Side-chain swaps in a minibinder against a TIGR00268 family protein

The target, a TIGR00268 family protein from the PVC group: MNMKNKINALNAYIKSCGKVMVAYSGGIDSSFMLKLCVEAVGRKNVLAVTGASETFTDVELSGAKKFAKSVGVGHVIVTTREIDNPDFRSNPPLRCYHCKKEFYTKLAEVAKKCGFKYIFDGSNKDDTSDYRPGRRAAQEIGIISPLIKFGIDKAELRRLAKKMGIRIWDKPSNPCLASRVPYGEEITEEKLGMIYKAETFIRSRGFKNIRVRHHGKLARIEVPENEIIKLLKEPLRSKIIKELNKIGFAWVSVDMKGYRTGSLNEILGLKKAKG

The starting binder, 94 residues long: MSFLYFTRQRLIPLDDGDSIVELTAENGRVYRMRLMKSRSYILLRIRYGGEDQYVLYTAEDGSVTISDDRRRLRRDDDDTIYYNLDNEPDEFFN

Co-folded model of the target and the binder:
């Protein structure tokens, strides 16, 4: 099926649903899905629902709110406390399944009470080829993934989002803060706070793709390989050390490989990217 | 806990710079509150089904945040508006 036919079929499907609720995170995938729904069934027939917790940053939440306003949909934010769930807090390899299960269970409640038969997420075709424990939770709850259903991959999604005027069309993915804690180590509010403060400081210095991995007293900074030298230049280097020491890290390191998608999954021996 | 969810919101500017916020609940009932021009949000404590929920309306983006714990909404001043829906209050304004 060519791209024009896929998009026509996708739009017809959404329209046939009539009234839809969207699992909305503010990332490009869910923003694209949200805008498609608004165009197909009208803004009054779409409800965006976002889960907010200690693992979801204020910056990301603010962006989600702004986009939802711009497309004119109702936007409900429900607080979640996956950190109180031992199956999430113990940080197993399946932690994303538990996080998503809690959120999607709340979505099902909202849908039932508000009269929505259809709950969509923004999962795309490429999500079916990677280790994605959260997709299992979506399937179990009955979340529909229209982009997967009609074979839209990430590259196609980004091109279509650009054509639709979605400003974040080229925004890289930003997994939740829990991903900065090694599997098997407990996720705590303190650790999440330390990560958030460290990343916020470094981001304010011009690093859009920044991760601070929490290894207890050791902070391991990941930025794209071509930005590593920028971190090491004075006075920034000294300022980063001082700030991260103030936050609670005794040692500050830079990952020599730099930032790359799926770093945590490499520890598990999962699918590796060839570079 | 089963929350009362809000499906629509409307902000109605007034001549004096204040606004009326209308929140439409899942049951069709509309709650109206005055938002003073000096404020950017409304925080509600709603008794519903024998339990309390907290609702934060944010004027900048029109979003509605719902929680079972006020502290998670990160507003800690005295301007919480209380509604007891189990006893049906006479007025919806402060």
């Amino acid at each position: 099926m060519n791209m024009k036919n896929k998009i026509n079929a996708l739009n017809a499907y959404i329209k046939s649903c009539g009234k839809v609720m969207v699992a909305y995170s503010g990332g490009i995938d869910s923003s694209f899905m949200l805008k498609l729904c608004v165009e197909a069934v009208g803004r009054k027939n779409v409800l965006a629902v976002t889960g907010a917790s200690e693992t979801f940053t204020d910056v990301e939440l603010s962006g989600a709110k702004k986009f939802a306003k711009s497309v004119g949909v109702g936007h409900v934010i429900v607080t979640t406390r996956e950190i109180d769930n031992p199956d999430f807090r113990s940080n197993p390899p399946l932690r994303c399944y538990h996080c998503k299960k809690e959120f999607y269970t709340k979505l099902a409640e909202v849908a039932k009470k508000c009269g929505f038969k259809y709950i969509f997420d923004g999962s795309n075709k490429d999500d079916t080829s990677d280790y994605r424990p959260g997709r299992r939770a979506a399937q179990e709850i009955g979340i529909i993934s229209p982009l997967i259903k009609f074979g839209i991959d990430k590259a196609e999604l980004r091109r279509l989002a650009k054509k639709m005027g979605i400003r974040i069309w080229d925004k890289p993915s930003n997994p939740c803060l829990a991903s900065r804690v090694p599997y098997g180590e407990e996720i705590t509010e303190e650790k999440l706070g330390m990560i958030y403060k460290a990343e916020t400081f470094i981001r304010s210095r011009g690093f859009k793709n920044i991760r601070v991995r929490h290894h207890g007293k050791l902070a391991r900074i990941e930025v794209p390989e071509n930005e590593i030298i920028k971190l090491l230049k004075e006075p920034l280097r000294s300022k980063i050390i001082k700030e991260l020491n103030k936050i609670g890290f005794a040692w500050v390191s830079v990952d020599m490989k730099g930032y790359r998608t799926g770093s945590l999954n490499e520890i598990l021996g999962l699918k590796k990217a060839k570079g | 806990m089963s929350f009362l969810y809000f499906t629509r919101q409307r902000l109605i500017p007034l001549d004096d710079g204040d606004s009326i916020v209308e929140l439409t609940a899942e049951n069709g009932r509309v709650y109206r509150m005055r938002l003073m021009k000096s404020r950017s949000y409304i925080l509600l404590r709603i008794r519903y089904g024998g339990e309390d929920q907290y609702v934060l309306y944010t004027a900048e983006d029109g979003s509605v945040t719902i929680s079972d714990d006020r502290r998670r909404l990160r507003r800690d001043d005295d301007d919480t508006i209380y509604y007891n829906l189990d006893n049906e209050p006479d007025e919806f304004f402060n």

All structures and binding outcomes described here are computed, and none has been measured.

The site centres on a target strand, whose H75, I77 and T79 pair backbone to backbone with V64 and I66 in the binder's sixth strand. The binder's N-terminal stretch lies against a target helix bearing E109, V110, K113 and C114, while other binder loops meet target D58, K65, K69 and R81. Each candidate makes one swap in the current lead, the best design up to that point, and is compared with it.

1. Is L4V predicted to hurt or help binding? Result: It hurts. Binder L4, in the N-terminal loop, only grazes target K113, and valine holds no steady contact. The binder shifts, gaining packing on target L47, H75 and V76 but losing hydrogen bonds to E109 and K113, which may be the real cost. The starting design remains the current lead.

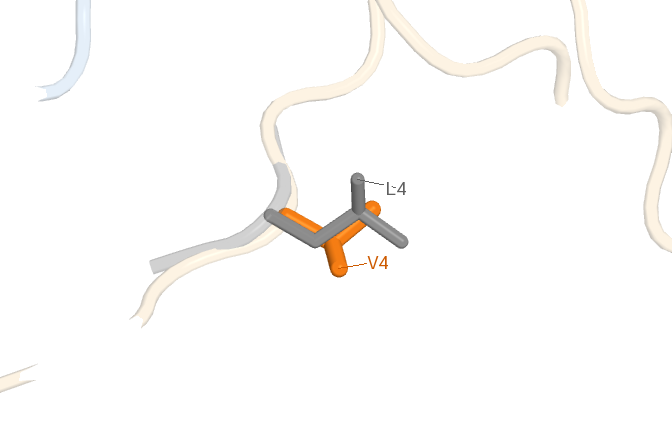
L4V, with the old binder laid onto the new pose, the old side chain gray and the new orange; target residues, blue in close-ups, are too distant to appear here. Here and below, any dashes link polar atoms that lie close in one sampled model; a bond that most other predictions lack is treated as absent in the text.

2. Is the modelled binding of the R72V candidate stronger or weaker? Result: Much weaker. Binder loop residue R72 rests against target T79 and R81 and hydrogen-bonds to the backbone of T80. Valine touches target I77 instead, and the binder adopts a different pose. Arginine's reach and hydrogen bond seem to outweigh any repulsion from target R81, and R72 stays.

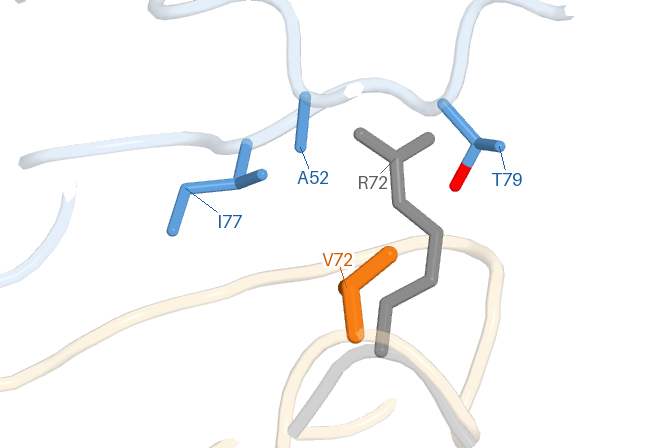
R72V, with the old binder laid onto the new pose, beside target A52, I77 and T79.

3. I need a binder at least as good as the current lead. Is T58D expected to clear that bar? Result: Yes, and it surpasses it. In the binder's fifth strand, threonine hardly reaches target K65, whereas aspartate lies against it and forms a salt bridge. This charge pairing probably explains the gain, perhaps helped by new hydrogen bonds elsewhere to target K106 and K113. T58D is carried forward.

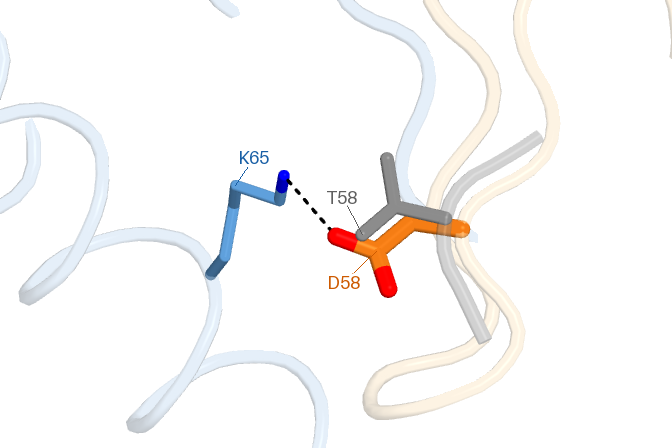
T58D beside target K65.

4. Does D69A do anything to predicted binding? Result: Yes, it strengthens it. Binder loop residue D69 forms a salt bridge with target R81, which alanine merely brushes. However, binder D68 and R72 now settle against R81, and R72 gains a salt bridge with target D84. Giving up one charge pair may let its neighbours fit better. D69A joins the current lead.

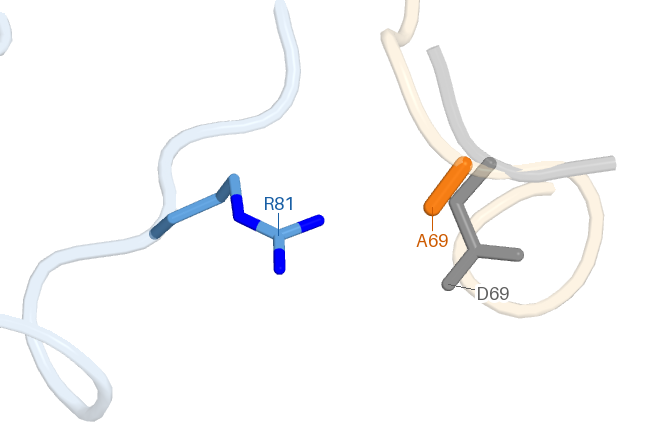
D69A beside target R81.

5. Does S63N favour or disfavour binding in the model? Result: It strongly disfavours it. In the binder's sixth strand, serine touches target K65 and H75, and asparagine adds I77. Elsewhere, hydrogen bonds to target K113 and T57 disappear, along with packing on K69. Asparagine tends to suit strands poorly and may unsettle this one. S63 stays.

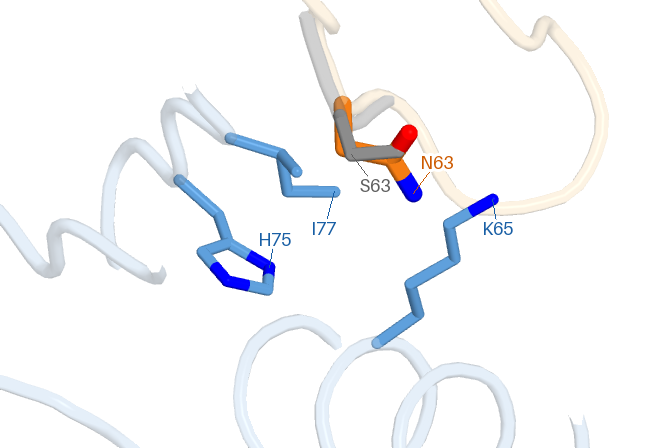
S63N with target K65, H75 and I77.

6. Is computed binding better after V64Y, or not? Result: Not better, but about unchanged. Tyrosine keeps this sixth-strand position's backbone hydrogen bonds with target H75 and I77 and adds packing on V76. Other contacts come and go, possibly offsetting that addition. The current lead keeps V64.

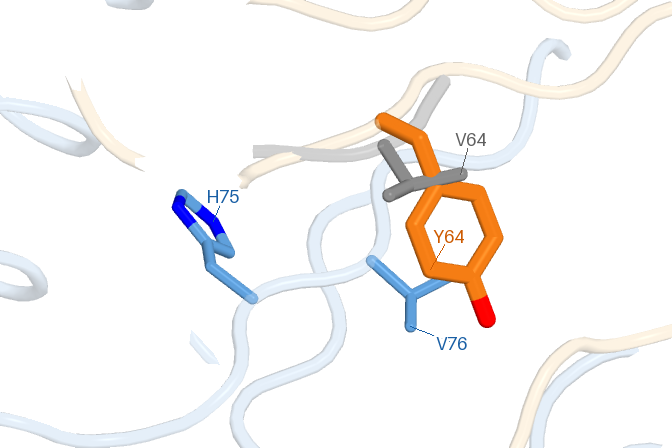
V64Y with target H75 and V76.

7. Is Y5M predicted to hurt or help binding? Result: It helps. In the binder's N-terminal loop, tyrosine lies against target E109, V110 and K113 and hydrogen-bonds to E109. Methionine instead nestles among target V49, V76 and V110, a nonpolar patch that plausibly suits its flexible, greasy chain. Binder S2 and F3 lose hydrogen bonds to the helix, while binder M1 gains contact with target T80, E102 and F103. Y5M is carried forward.

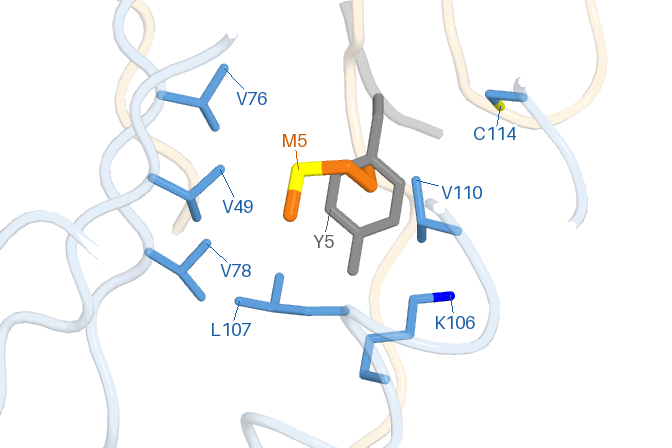
Y5M among target V49, V76, V78, K106, L107, V110 and C114.

8. Is the modelled binding of the Q9K candidate stronger or weaker? Result: Far weaker. Q9, in the binder's first strand, only skims target G74 and H75. Lysine finds no lasting contact, and the binder sits in a different pose. An added positive charge could be unwelcome at this lysine-rich site, but the local contacts do not explain the drop. Q9 stays.

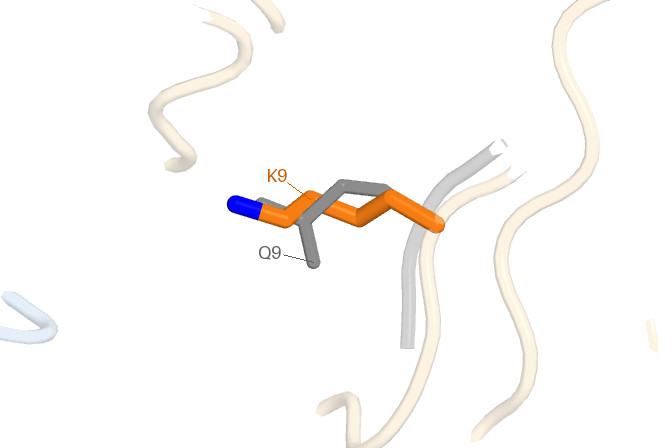
Q9K, with the old binder laid onto the new pose and no target residue near enough to draw.

9. Is the V64H candidate expected to bind at least as well as the current lead? Result: No, it falls far short. Like tyrosine, histidine keeps the backbone bonds to target H75 and I77 and adds contact with V76, so these cannot explain the difference between the two swaps. Here binder M1 also leaves target T80, E102 and F103, which may contribute. V64 is retained.

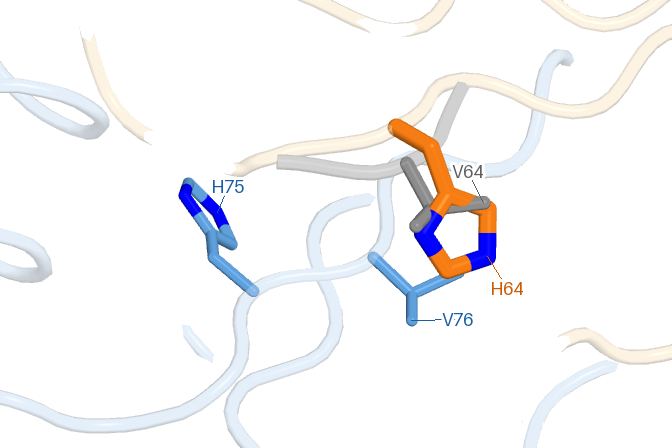
V64H with target H75 and V76.

10. Does I66A do anything to predicted binding? Result: Yes, it weakens it greatly. Alanine preserves the sixth strand's backbone bonds to target I77 and T79 but loses isoleucine's packing against V76 and V78. Binder M1, F3 and T7 lose contacts too. Strand pairing appears to need a substantial nonpolar side chain alongside it. I66 stays.

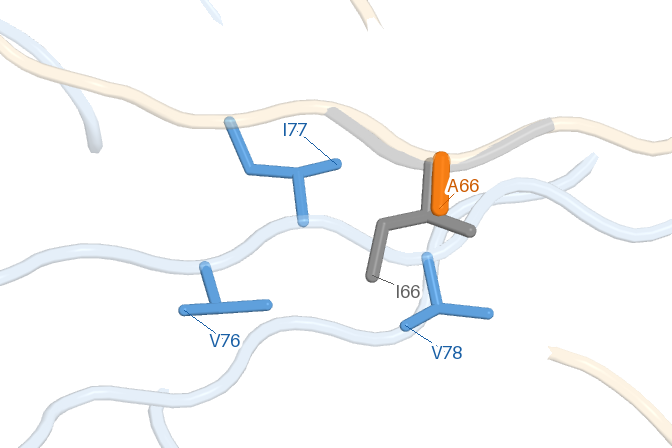
I66A with target V76, I77 and V78.

11. Does Q9G favour or disfavour binding in the model? Result: It heavily disfavours it. The faint touch on target G74 and H75 goes, and binder M1 moves from target T80, E102 and F103 to E109 and K113. Glycine's flexibility may loosen the first strand and so disturb the loop before it. The swap is not kept.

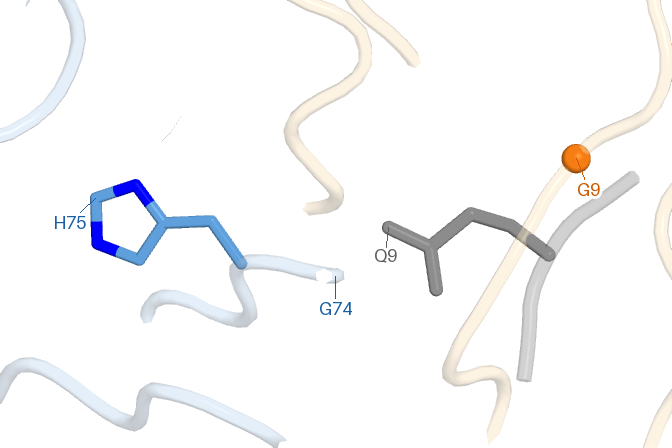
Q9G with target G74 and H75.

12. Is computed binding better after F3E, or not? Result: No, it is far worse. Binder F3, in the N-terminal loop, leans on target V78 and K106 and makes a backbone hydrogen bond to K106. With glutamate the binder cannot be placed reliably, so its new contacts are unknown. Replacing a nonpolar ring with a charge beside a valine is a likely cause. F3 stays.

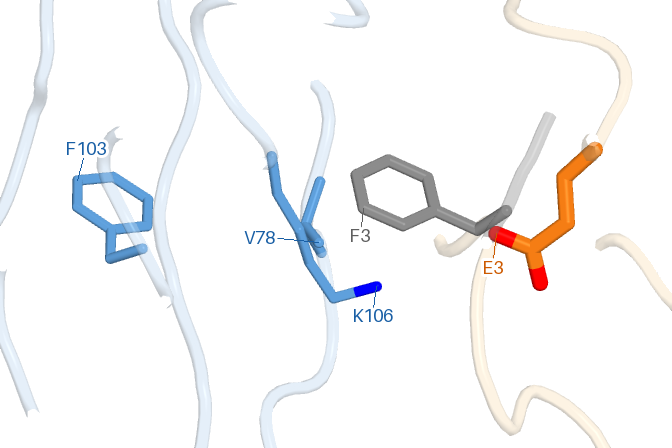
F3E with target V78, F103 and K106.

13. Is I66V predicted to hurt or help binding? Result: It hurts, though less than I66A. Valine keeps the backbone pairing with target I77 and T79, yet being one carbon smaller is enough to lose the packing on V76 and V78. Its strand-friendly branching may explain why it fares better than alanine. The current lead keeps I66.

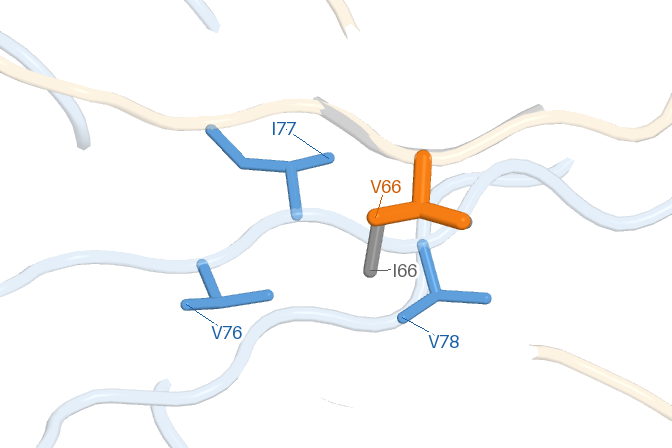
I66V with target V76, I77 and V78.

14. Is the modelled binding of the S63T candidate stronger or weaker? Result: Neither; it is about equal. Binder S63 touches target K65 in the current lead, and threonine adds H75 and I77. Asparagine reaches the same residues, so threonine is probably tolerated because it suits a strand better. S63 remains.

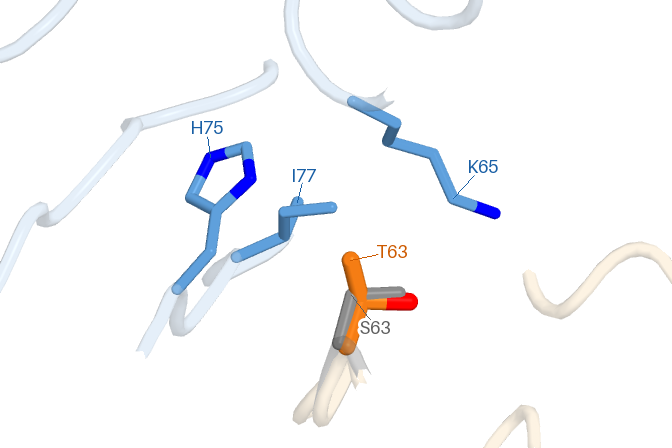
S63T with target K65, H75 and I77.

15. I need binding at least as good as the current lead's. Is Q9A expected to deliver it? Result: Yes, it roughly matches it. Alanine gives up the light contact with target G74 and H75, while binder R71 gains a salt bridge with target E189. Glutamine itself seems dispensable, which suggests that lysine's charge and glycine's flexibility are what cost those candidates. Q9 remains.

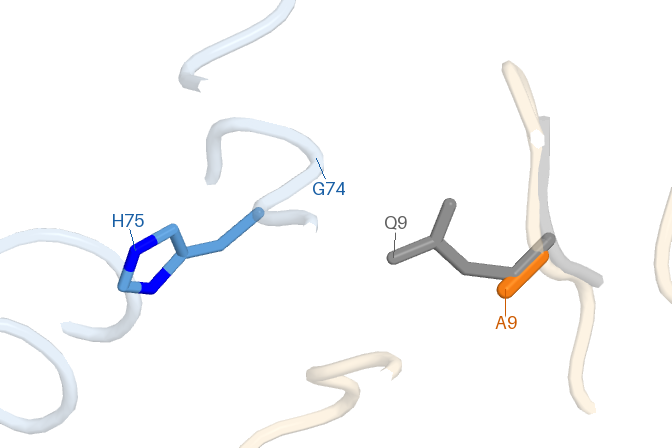
Q9A with target G74 and H75.

16. Does T7F do anything to predicted binding? Result: Yes, it weakens it sharply. T7, in the binder's first strand, fits against target L47, C114 and F116. Phenylalanine makes no stable contact, and the binder takes another pose. The ring is probably too large for the space, however nonpolar the surroundings. T7 stays.

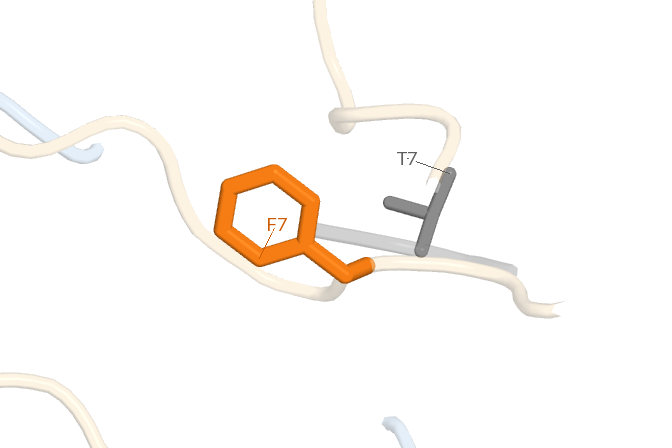
T7F, with the old binder laid onto the new pose and no target residue near enough to draw.

The best design overall combines Y5M, T58D and D69A. It has a confidently modelled interface and is predicted to bind far better than the starting binder.

Its sequence: MSFLMFTRQRLIPLDDGDSIVELTAENGRVYRMRLMKSRSYILLRIRYGGEDQYVLYDAEDGSVTISDARRRLRRDDDDTIYYNLDNEPDEFFN

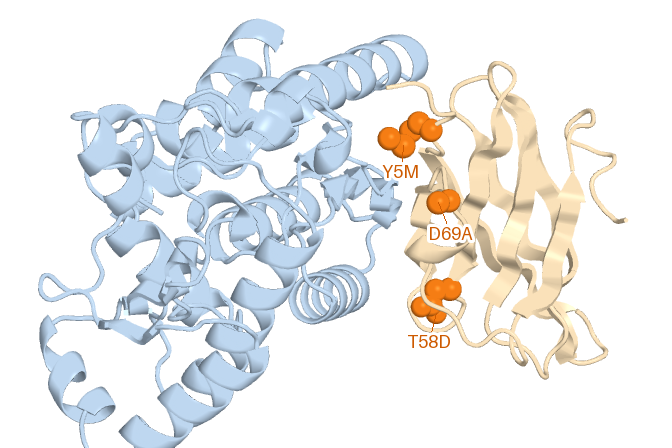
The whole final complex, with the target pale blue, the binder pale orange and the side chains that differ from the start as orange spheres.

What does this target want from a binder? The predictions favour a strand that pairs with target H75, I77 and T79 through binder positions 64 and 66, backed by well-fitted nonpolar side chains. On the binder, that means isoleucine at 66 against target V76 and V78, methionine at 5 among target V49, V76 and V110, phenylalanine at 3 against target V78 and K106, and a compact threonine at 7 beside target L47, C114 and F116.

Around this core, they favour aspartate at binder position 58 to pair with target K65, arginine at 72 to reach the target backbone, and alanine over aspartate at 69. The binder tolerates V64Y, S63T and Q9A with no clear predicted gain.

The predictions argue against shrinking binder L4, I66 or R72, and against placing glutamate at 3, a bulky ring at 7, lysine or glycine at 9, asparagine at 63 or histidine at 64. An extra contact does not guarantee better computed binding, and a position that hardly touches the target can still affect how the whole binder sits.